User: The target is a carboxymuconolactone decarboxylase-like domain-containing protein from Candidatus Midichloriaceae.

Target sequence: MSIQSILNQLPQYAYDIDKSIREIFFQDLQTLEKYQIFGIVLTAGYALKHECLLNYIRPEAKRYLDNNEANACKIAASTISMTSMYHNFKHQINDEKIKQLPSMLSLSNLKSHNIDQKDFSMYCLVSAIINGCKYCMDVHISKLRKHNCSSEIIRDIARIVSVIKAAGDVLEIERMRNYDFVVREESF

Starting minibinder: VPDFSGLSIEERLEIARGKILRRAKWAKANGLPPDYDLAKLPDEDDLARMAALGLDPNNPAKYAV

Here is the predicted structure of the unmutated complex.
């Protein structure tokens, strides 16, 4: 229902996005279980801060996720947003004195997420990808490798994030066009 | 609110079983007693379905990996 509701909103120009969604959600992936796919998608929705997308995703994601897993998606989205911002700052400056300082960030939620460690690292990688933090992506990929995750698993995480980002952008493109039309008519 | 529309009873039971097993594995890995509170576990209908499947929510050691 909720994934199908997203597909129903995709116009003809989004054919490749429609096809990609169908391949991810309506076929059996060999790399990820359904609950993992929906944890990745829910984390992506939070990290993208896309309310419309989240309204489609949450009901179906909560079919597969327990409350701890759903909460861990929020932990990953918010905490990795914080670490991504700081590490990107650090790696873009030349001042060695500043780069050697400890961050002084409070990061206890990275340890007290109360779910499977492999699954949480997947959510953290989702958030790191969306925030564009090379360092955070490498950290969470390394953790996934310690859990014996294949390259195909990691590729499919990035694949899902990419497709959900694009789907969300299409929803926003179509909303903005309709909003502009409505706003102009009412402003008269 | 979870959306279970369009799922068979068997599919709903497999989902509930998966949640219970993942929770039990987590509790064992952390040296904790079983963690089956209602906010983290399926509803009463899911517990009845667990019994029909032979799952024992009070004996998480059966689900240890």
């Amino acid at each position: 229902m909720s994934i199908q509701s997203i597909l129903n909103q995709l116009p003809q120009y989004a054919y490749d996005i429609d096809k990609s969604i169908r391949e991810i959600f309506f076929q059996d992936l060999q790399t990820l279980e359904k609950y993992q796919i929906f944890g990745i998608v829910l984390t992506a929705g939070y990290a993208l801060k896309h309310e419309c997308l989240l309204n489609y995703i949450r009901p179906e994601a909560k079919r597969y996720l327990d409350n701890n897993e759903a909460n861990a998606c929020k932990i990953a989205a918010s905490t990795i947003s914080m670490t991504s911002m700081y590490h990107n700052f650090k790696h873009q400056i030349n001042d060695e004195k500043i780069k050697q300082l400890p961050s002084m960030l409070s990061l206890s939620n990275l340890k007290s997420h109360n779910i499977d460690q492999k699954d949480f690292s997947m959510y953290c990688l989702v958030s790191a990808i969306i925030n564009g933090c090379k360092y955070c992506m490498d950290v969470h990929i390394s953790k996934l490798r310690k859990h014996n995750c294949s390259s195909e698993i990691i590729r499919d995480i990035a694949r899902i994030v990419s497709v959900i980002k694009a789907a969300g952008d299409v929803l926003e493109i179509e909303r903005m066009r309709n909003y502009d039309f409505v706003v102009r008519e009412e402003s008269f | 609110v979870p959306d279970f529309s369009g799922l068979s009873i068997e599919e709903r039971l497999e989902i509930a079983r998966g949640k219970i097993l993942r929770r039990a594995k987590w509790a064992k890995a952390n040296g904790l007693p079983p963690d089956y509170d209602l906010a983290k576990l399926p509803d009463e209908d899911d517990l009845a379905r667990m019994a029909a499947l032979g799952l024992d929510p009070n004996n998480p050691a059966k689900y240890a990996v």

Model: All structures and binding effects here are computed, and none has been checked by experiment.

User: What happens with Arg22Lys and Arg23Gly in the binder's first helix?

Model: Arg22 lies against the target's Tyr35, hydrogen bonds to its Tyr64 backbone and forms a salt bridge with its Glu69. Arg23 touches the target's Asn68 and hydrogen bonds to its Asn114 backbone. The pair is predicted to be strongly deleterious, with no reliable binding pose. Losing both guanidinium groups probably undoes these polar links.

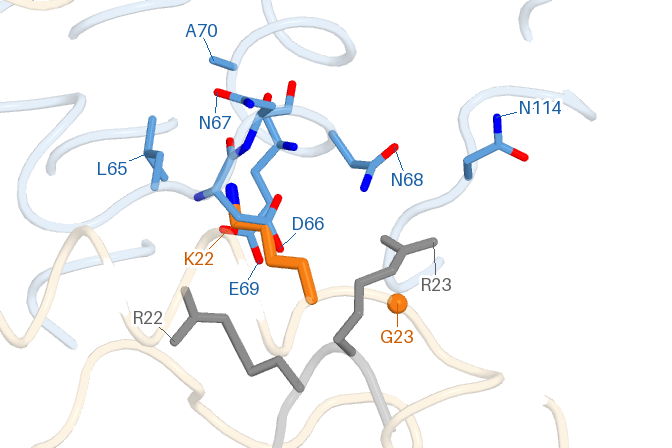
Arg22Lys and Arg23Gly overlaid on the parent's pose near target Asp66, Glu69 and Asn114, with old side chains gray, new ones orange and target residues blue. Throughout, dashed lines are the polar contacts of just the one model drawn; the discussion ignores those that don't recur across predictions.

User: What about Phe4Tyr with Lys19Met?

Model: Phe4, in the opening loop, rests on the target's Arg63. Helical Lys19 hydrogen bonds to that residue's backbone and lies along target Tyr64, Leu65 and Asp66. This variant is predicted to be deleterious, and its placement is uncertain. Methionine cannot donate lysine's hydrogen bond, though either swap could be responsible.

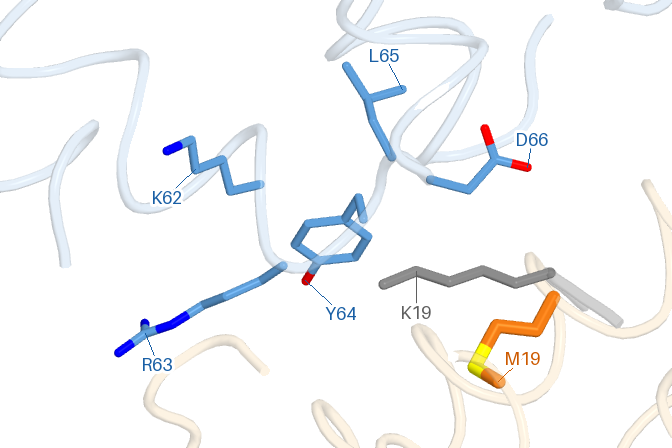
Lys19Met beside target residues Lys62 through Asp66.

User: And Phe4Leu with Pro42Phe?

Model: Phe4 contacts the target's Arg63, while Pro42, in a later loop, has no lasting contact. Together the swaps are predicted to be strongly beneficial, and this becomes the parent sequence. Neither new residue holds onto the target, and binder Pro2 and Asp3 lose contacts with target Lys62 and Pro59, respectively. However, Arg23 gains a salt bridge to target Asp66, Trp26 a hydrogen bond to the target's Asn114 backbone, and Asp43 a contact with target Asn67. The benefit may come indirectly, from a shifted fit.

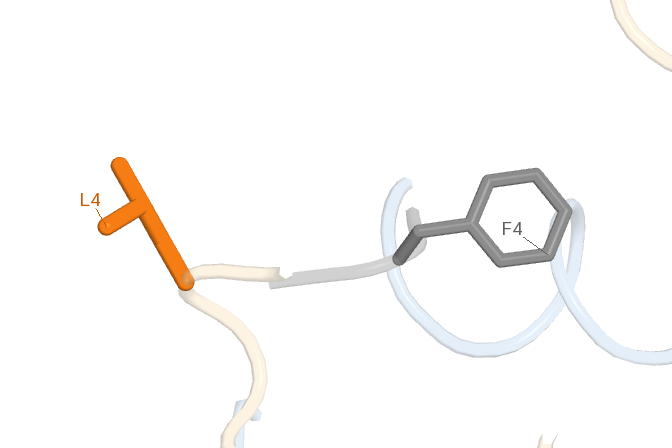
Phe4Leu with the old binder overlaid on the new pose and no target residue near enough to draw.

User: How do Asp3Phe and Arg23Tyr fare?

Model: Loop residue Asp3 now has no stable contact, whereas Arg23 engages the target's Asp66, Asn68 and Asn114. The combination is predicted to be strongly deleterious. No dependable pose emerges, plausibly because uncharged tyrosine cannot replace the salt bridge.

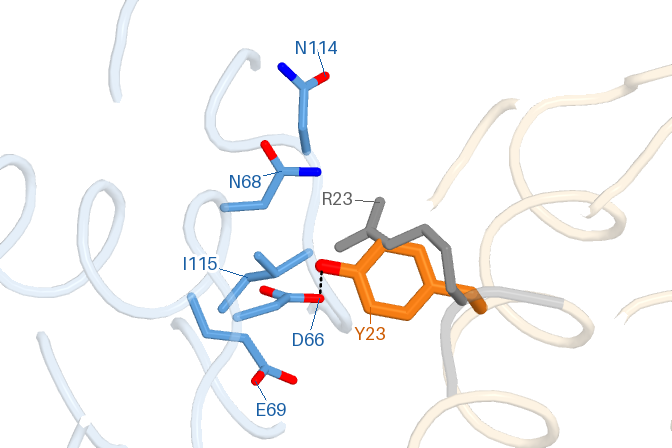
Arg23Tyr near target Asp66, Asn68 and Asn114.

User: Suppose Ser5Ala accompanies Arg22Lys.

Model: Ser5, in the opening loop, grazes the target's Met1 and Arg63, and Arg22 links its Tyr35, Tyr64 and Glu69. A strongly deleterious effect is predicted, with the pose unresolved. Lysine keeps the charge but may lack the reach and hydrogen-bonding capacity to serve all three partners.

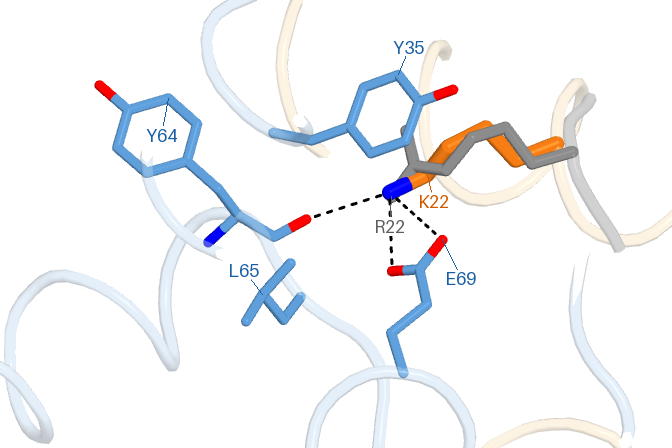
Arg22Lys near target Tyr35, Tyr64 and Glu69.

User: What do Ile15Thr and Arg22Gln do?

Model: Ile15, on the first helix, sits against the target's Tyr64, whose backbone Arg22 binds. These swaps are predicted to be strongly deleterious, leaving no trustworthy pose. Threonine offers less nonpolar surface and glutamine has no charge for target Glu69, so both could contribute.

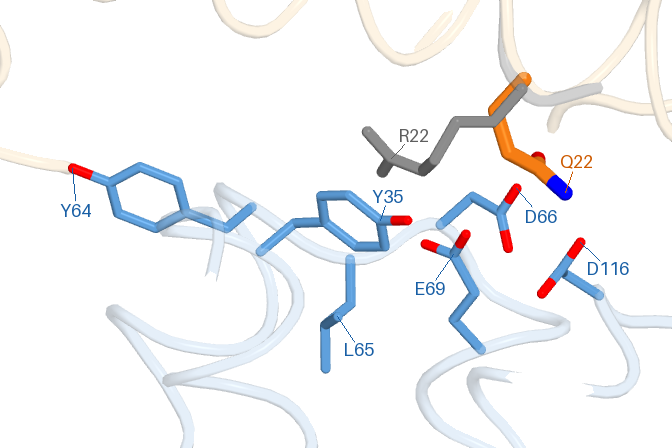
Arg22Gln overlaid on the parent's pose near target Tyr35, Tyr64 and Glu69.

User: What about Leu41Ala and Asp43Ser, in the later loop?

Model: Leu41 brushes the target's Asn68, and Asp43 touches and hydrogen bonds to its Asn67. The variant is predicted to be neutral, so the parent sequence stays. Ala41 and Ser43 only skim those partners, while Phe42 gains contact with target Asp66. The lost hydrogen bond seems dispensable, or is compensated.

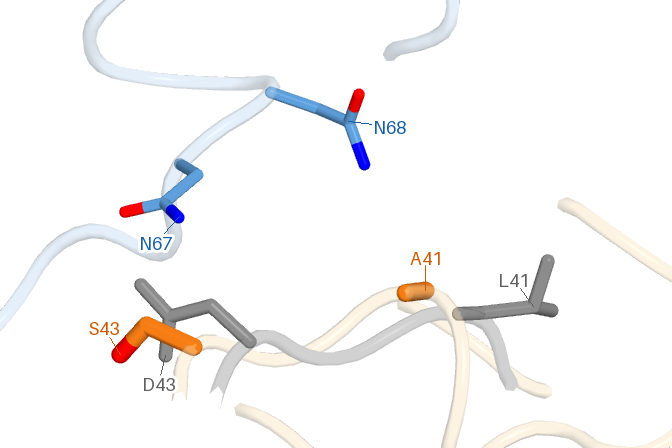
Leu41Ala and Asp43Ser beside target Asn67 and Asn68.

User: And Leu4Asp with Arg23Gln?

Model: Leu4 has no persistent partner, while Arg23 bridges the target's Asp66, Asn68 and Asn114. The predicted effect is deleterious. Asp4 forms a salt bridge with target Arg63, to which Asp3 adds a backbone hydrogen bond. Gln23 hydrogen bonds to target Asp66 but loses the charge pairing and both asparagines, which probably outweighs those gains.

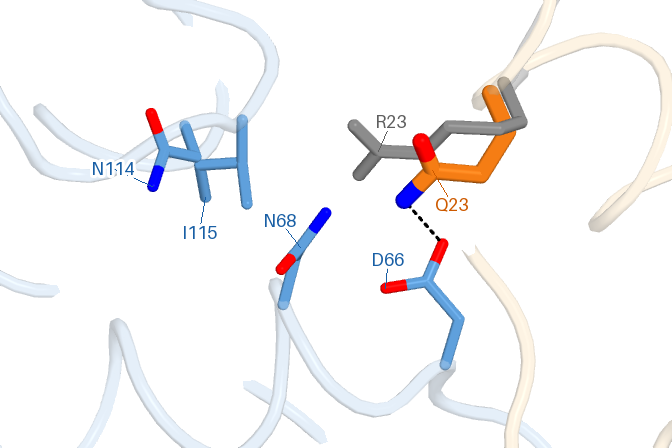
Arg23Gln near target Asp66, Asn68 and Asn114.

User: How about Leu7Ile with Arg23Ser?

Model: Loop residue Leu7 leans on the target's Arg63, and Arg23 reaches its Asp66, Asn68 and Asn114. This pair is predicted to be strongly deleterious. Ile7 keeps its contact, but Ser23 appears too short to hold any partner. New contacts from Glu11 to target Tyr64 and from Phe42 to target Asp66 do not compensate.

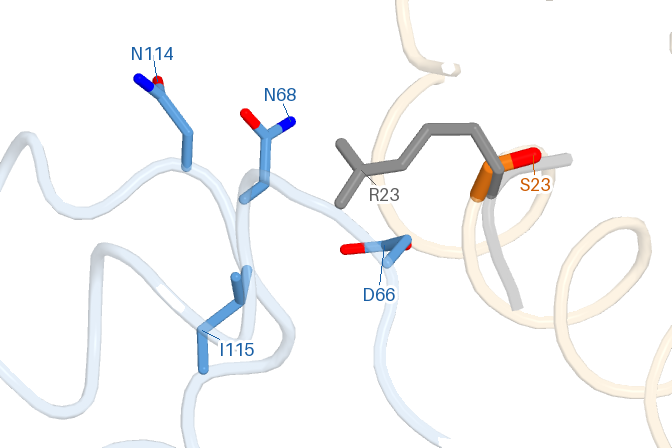
Arg23Ser near target Asp66, Asn68 and Asn114.

User: What does Arg12Leu do alone?

Model: Arg12 is on the first helix, without a regular target contact. The swap is predicted to be neutral and is not kept. Leucine finds no partner either, suggesting that this position lies outside the interface.

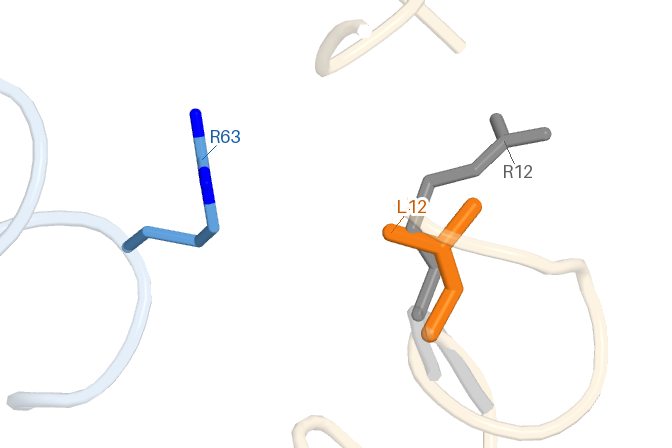
Arg12Leu with target Arg63.

User: And Ile15Glu with Arg22Gly?

Model: Both original residues meet the target's Tyr64, and Arg22 also engages its Tyr35 and Glu69. The prediction is strongly deleterious, and the binder cannot be placed reliably. Glycine removes a side chain and may loosen the helix, while glutamate puts charge at a nonpolar contact.

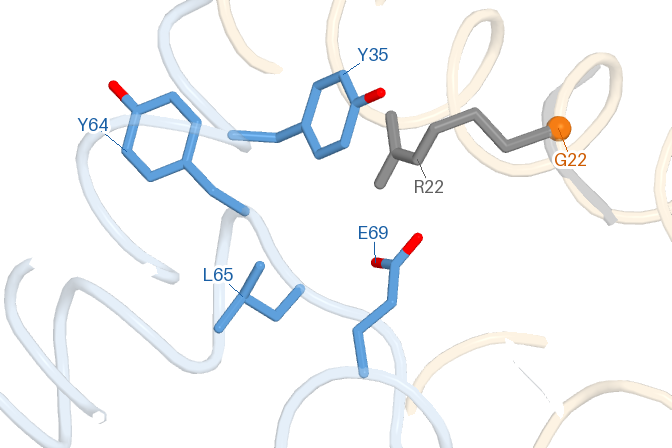
Arg22Gly overlaid on the parent's pose near target Tyr35, Tyr64 and Glu69.

User: What follows from Ser5Asp with Ala64Ser?

Model: Ser5 lightly touches the target's Met1 and Arg63, while the binder's Ala64, in its third helix, has no firm contact. The result is predicted to be neutral, leaving the parent sequence unchanged. Asp5 makes a backbone hydrogen bond to target Arg63, which Ile15 now also touches, and Ser64 stays unengaged. The added acid forms no salt bridge, perhaps explaining the lack of benefit.

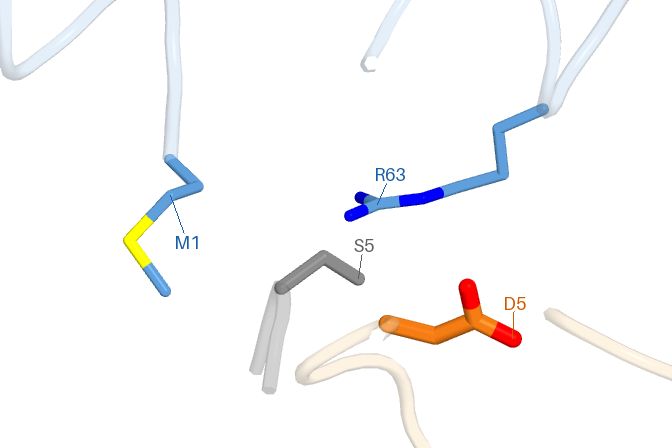
Ser5Asp near target Met1 and Arg63.

User: What about Ile15Val and Lys25Tyr?

Model: Ile15 contacts the target's Tyr64, and Lys25, on the same binder helix, forms a salt bridge with target Asp116. Together they are predicted to be strongly deleterious. Val15 still meets Tyr64, but Tyr25 only grazes Asp116. The lost charge pair is a plausible cause, although valine's smaller surface may matter too.

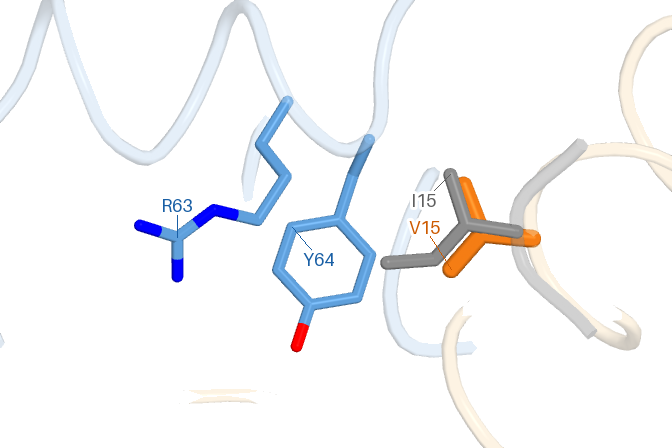
Ile15Val beside target Arg63 and Tyr64.

User: And Ile15Met with Arg23Lys?

Model: Ile15 rests on the target's Tyr64, and Arg23 spans its Asp66, Asn68 and Asn114. This variant is predicted to be strongly deleterious. Met15 touches target Arg63 as well as Tyr64. Lys23 keeps the Asp66 salt bridge but loses both asparagines, and binder Asp43 leaves target Asn67. Charge alone seems insufficient at position 23, though methionine may share the cost.

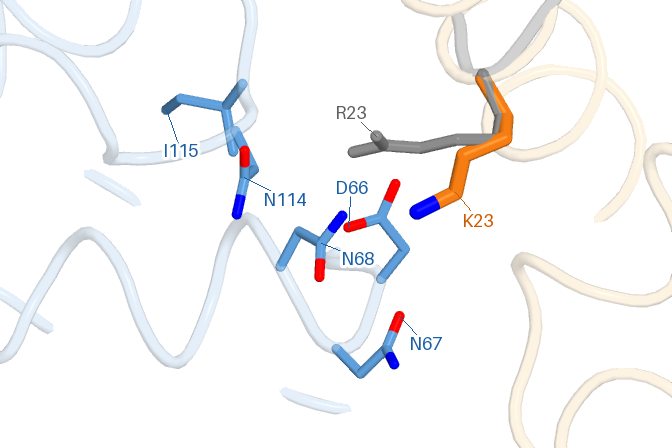
Arg23Lys near target Asp66, Asn68 and Asn114.

User: What if Asp3Gly is paired with Arg22Lys?

Model: Asp3 has no consistent partner, while Arg22 holds the target's Tyr35, Tyr64 and Glu69. The swaps are predicted to be strongly deleterious, without a credible pose. Arg22Lys recurs in poorly ranked variants with different companions, which implicates it, although it never appears alone.

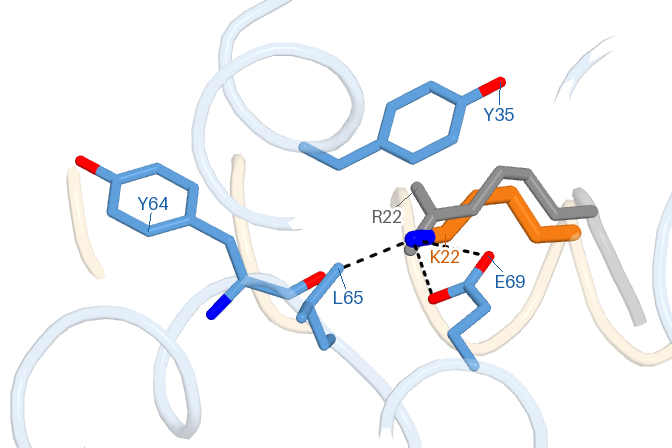
Arg22Lys beside target Tyr35, Tyr64 and Glu69.

User: How does Ser5Thr fare?

Model: Ser5 makes only glancing contact with the target's Met1 and Arg63. Threonine is predicted to be neutral and is not carried forward. It has no lasting contact, so serine's light touch probably contributes little.

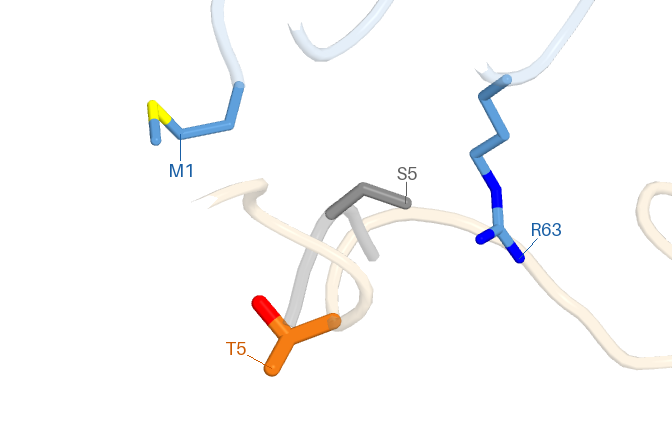
Ser5Thr near target Met1 and Arg63.

User: What about Leu4Asp by itself?

Model: Leu4 sits in the opening loop with no stable hold on the target. The swap is predicted to be beneficial and joins the parent sequence. Asp4 lies against target Arg63 and forms a salt bridge with it, while Asp3 gains a backbone hydrogen bond there. Charge pairing likely explains the gain, which also points to Arg23Gln as the liability in the earlier pair.

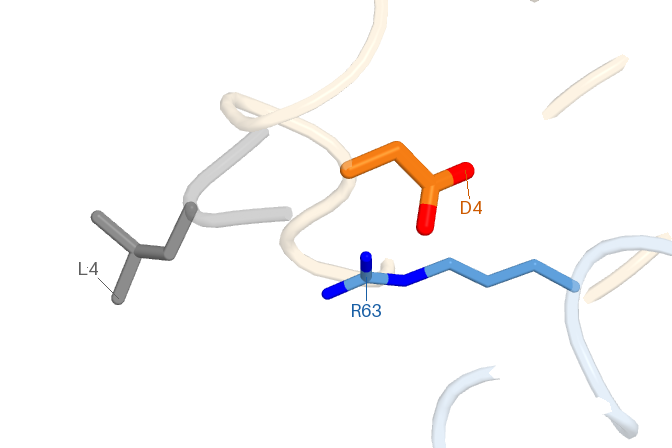
Leu4Asp beside target Arg63, with the old binder overlaid on the new pose.

User: And Gly6Asp with Leu32Ile?

Model: Both are loop residues without a persistent target contact. The pair is predicted to be beneficial, and both swaps are kept. Asp6 forms another salt bridge with target Arg63, Ile32 remains unengaged, and Lys19 loses a hydrogen bond to the target's Leu65 backbone. The new charge pair is the likelier cause, though neither swap is isolated.

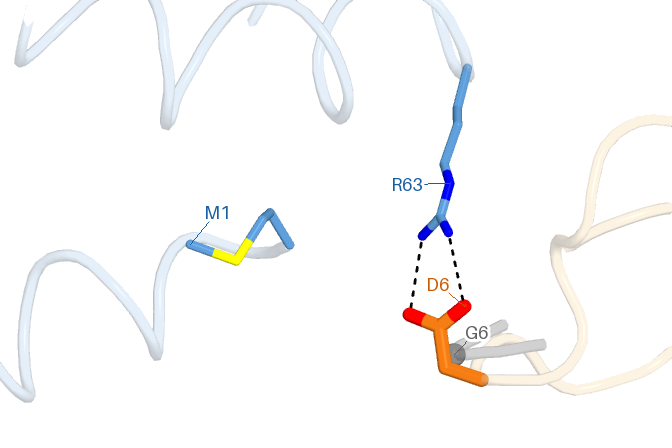
Gly6Asp near target Met1 and Arg63.

User: Which design is best overall?

Model: It carries Phe4Asp, by way of leucine, plus Gly6Asp, Leu32Ile and Pro42Phe. Its modeled interface is confident, and it is predicted to be a large improvement on the start.

Final sequence: VPDDSDLSIEERLEIARGKILRRAKWAKANGIPPDYDLAKLFDEDDLARMAALGLDPNNPAKYAV

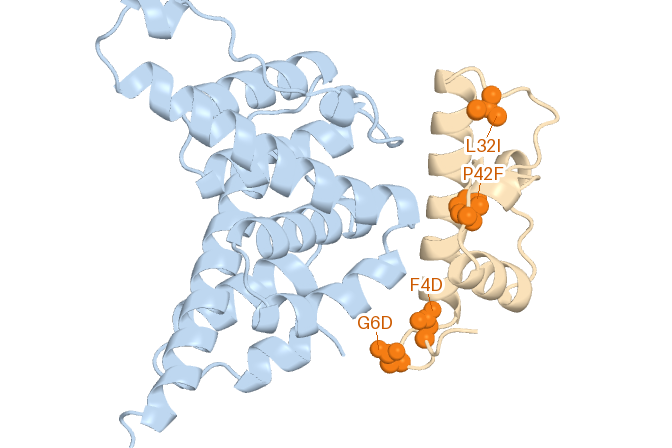
The final complex, with the target pale blue, the binder pale orange and side chains that differ from the start as orange spheres.

User: What does this target want from a binder?

Model: The predictions favor a helix presenting arginine at position 22, for the target's Tyr35, Tyr64 backbone and Glu69, and at position 23, for its Asp66, Asn68 and Asn114 backbone. Around these, they favor nonpolar Ile15 against target Tyr64, Lys19 bonding to the target's Arg63 backbone, and probably Lys25 for target Asp116. Trp26, never varied, covers target Asn114 and Ile115.

In the opening loop, they favor acidic side chains at position 4 and probably 6, paired with target Arg63. Binder positions 5, 12, 41, 43 and 64 appear tolerant of the swaps tried. The main thing to avoid is replacing Arg22 or Arg23, even with lysine. Changes at 15, 19 and 25 also look risky, though the evidence for all five positions comes from paired swaps.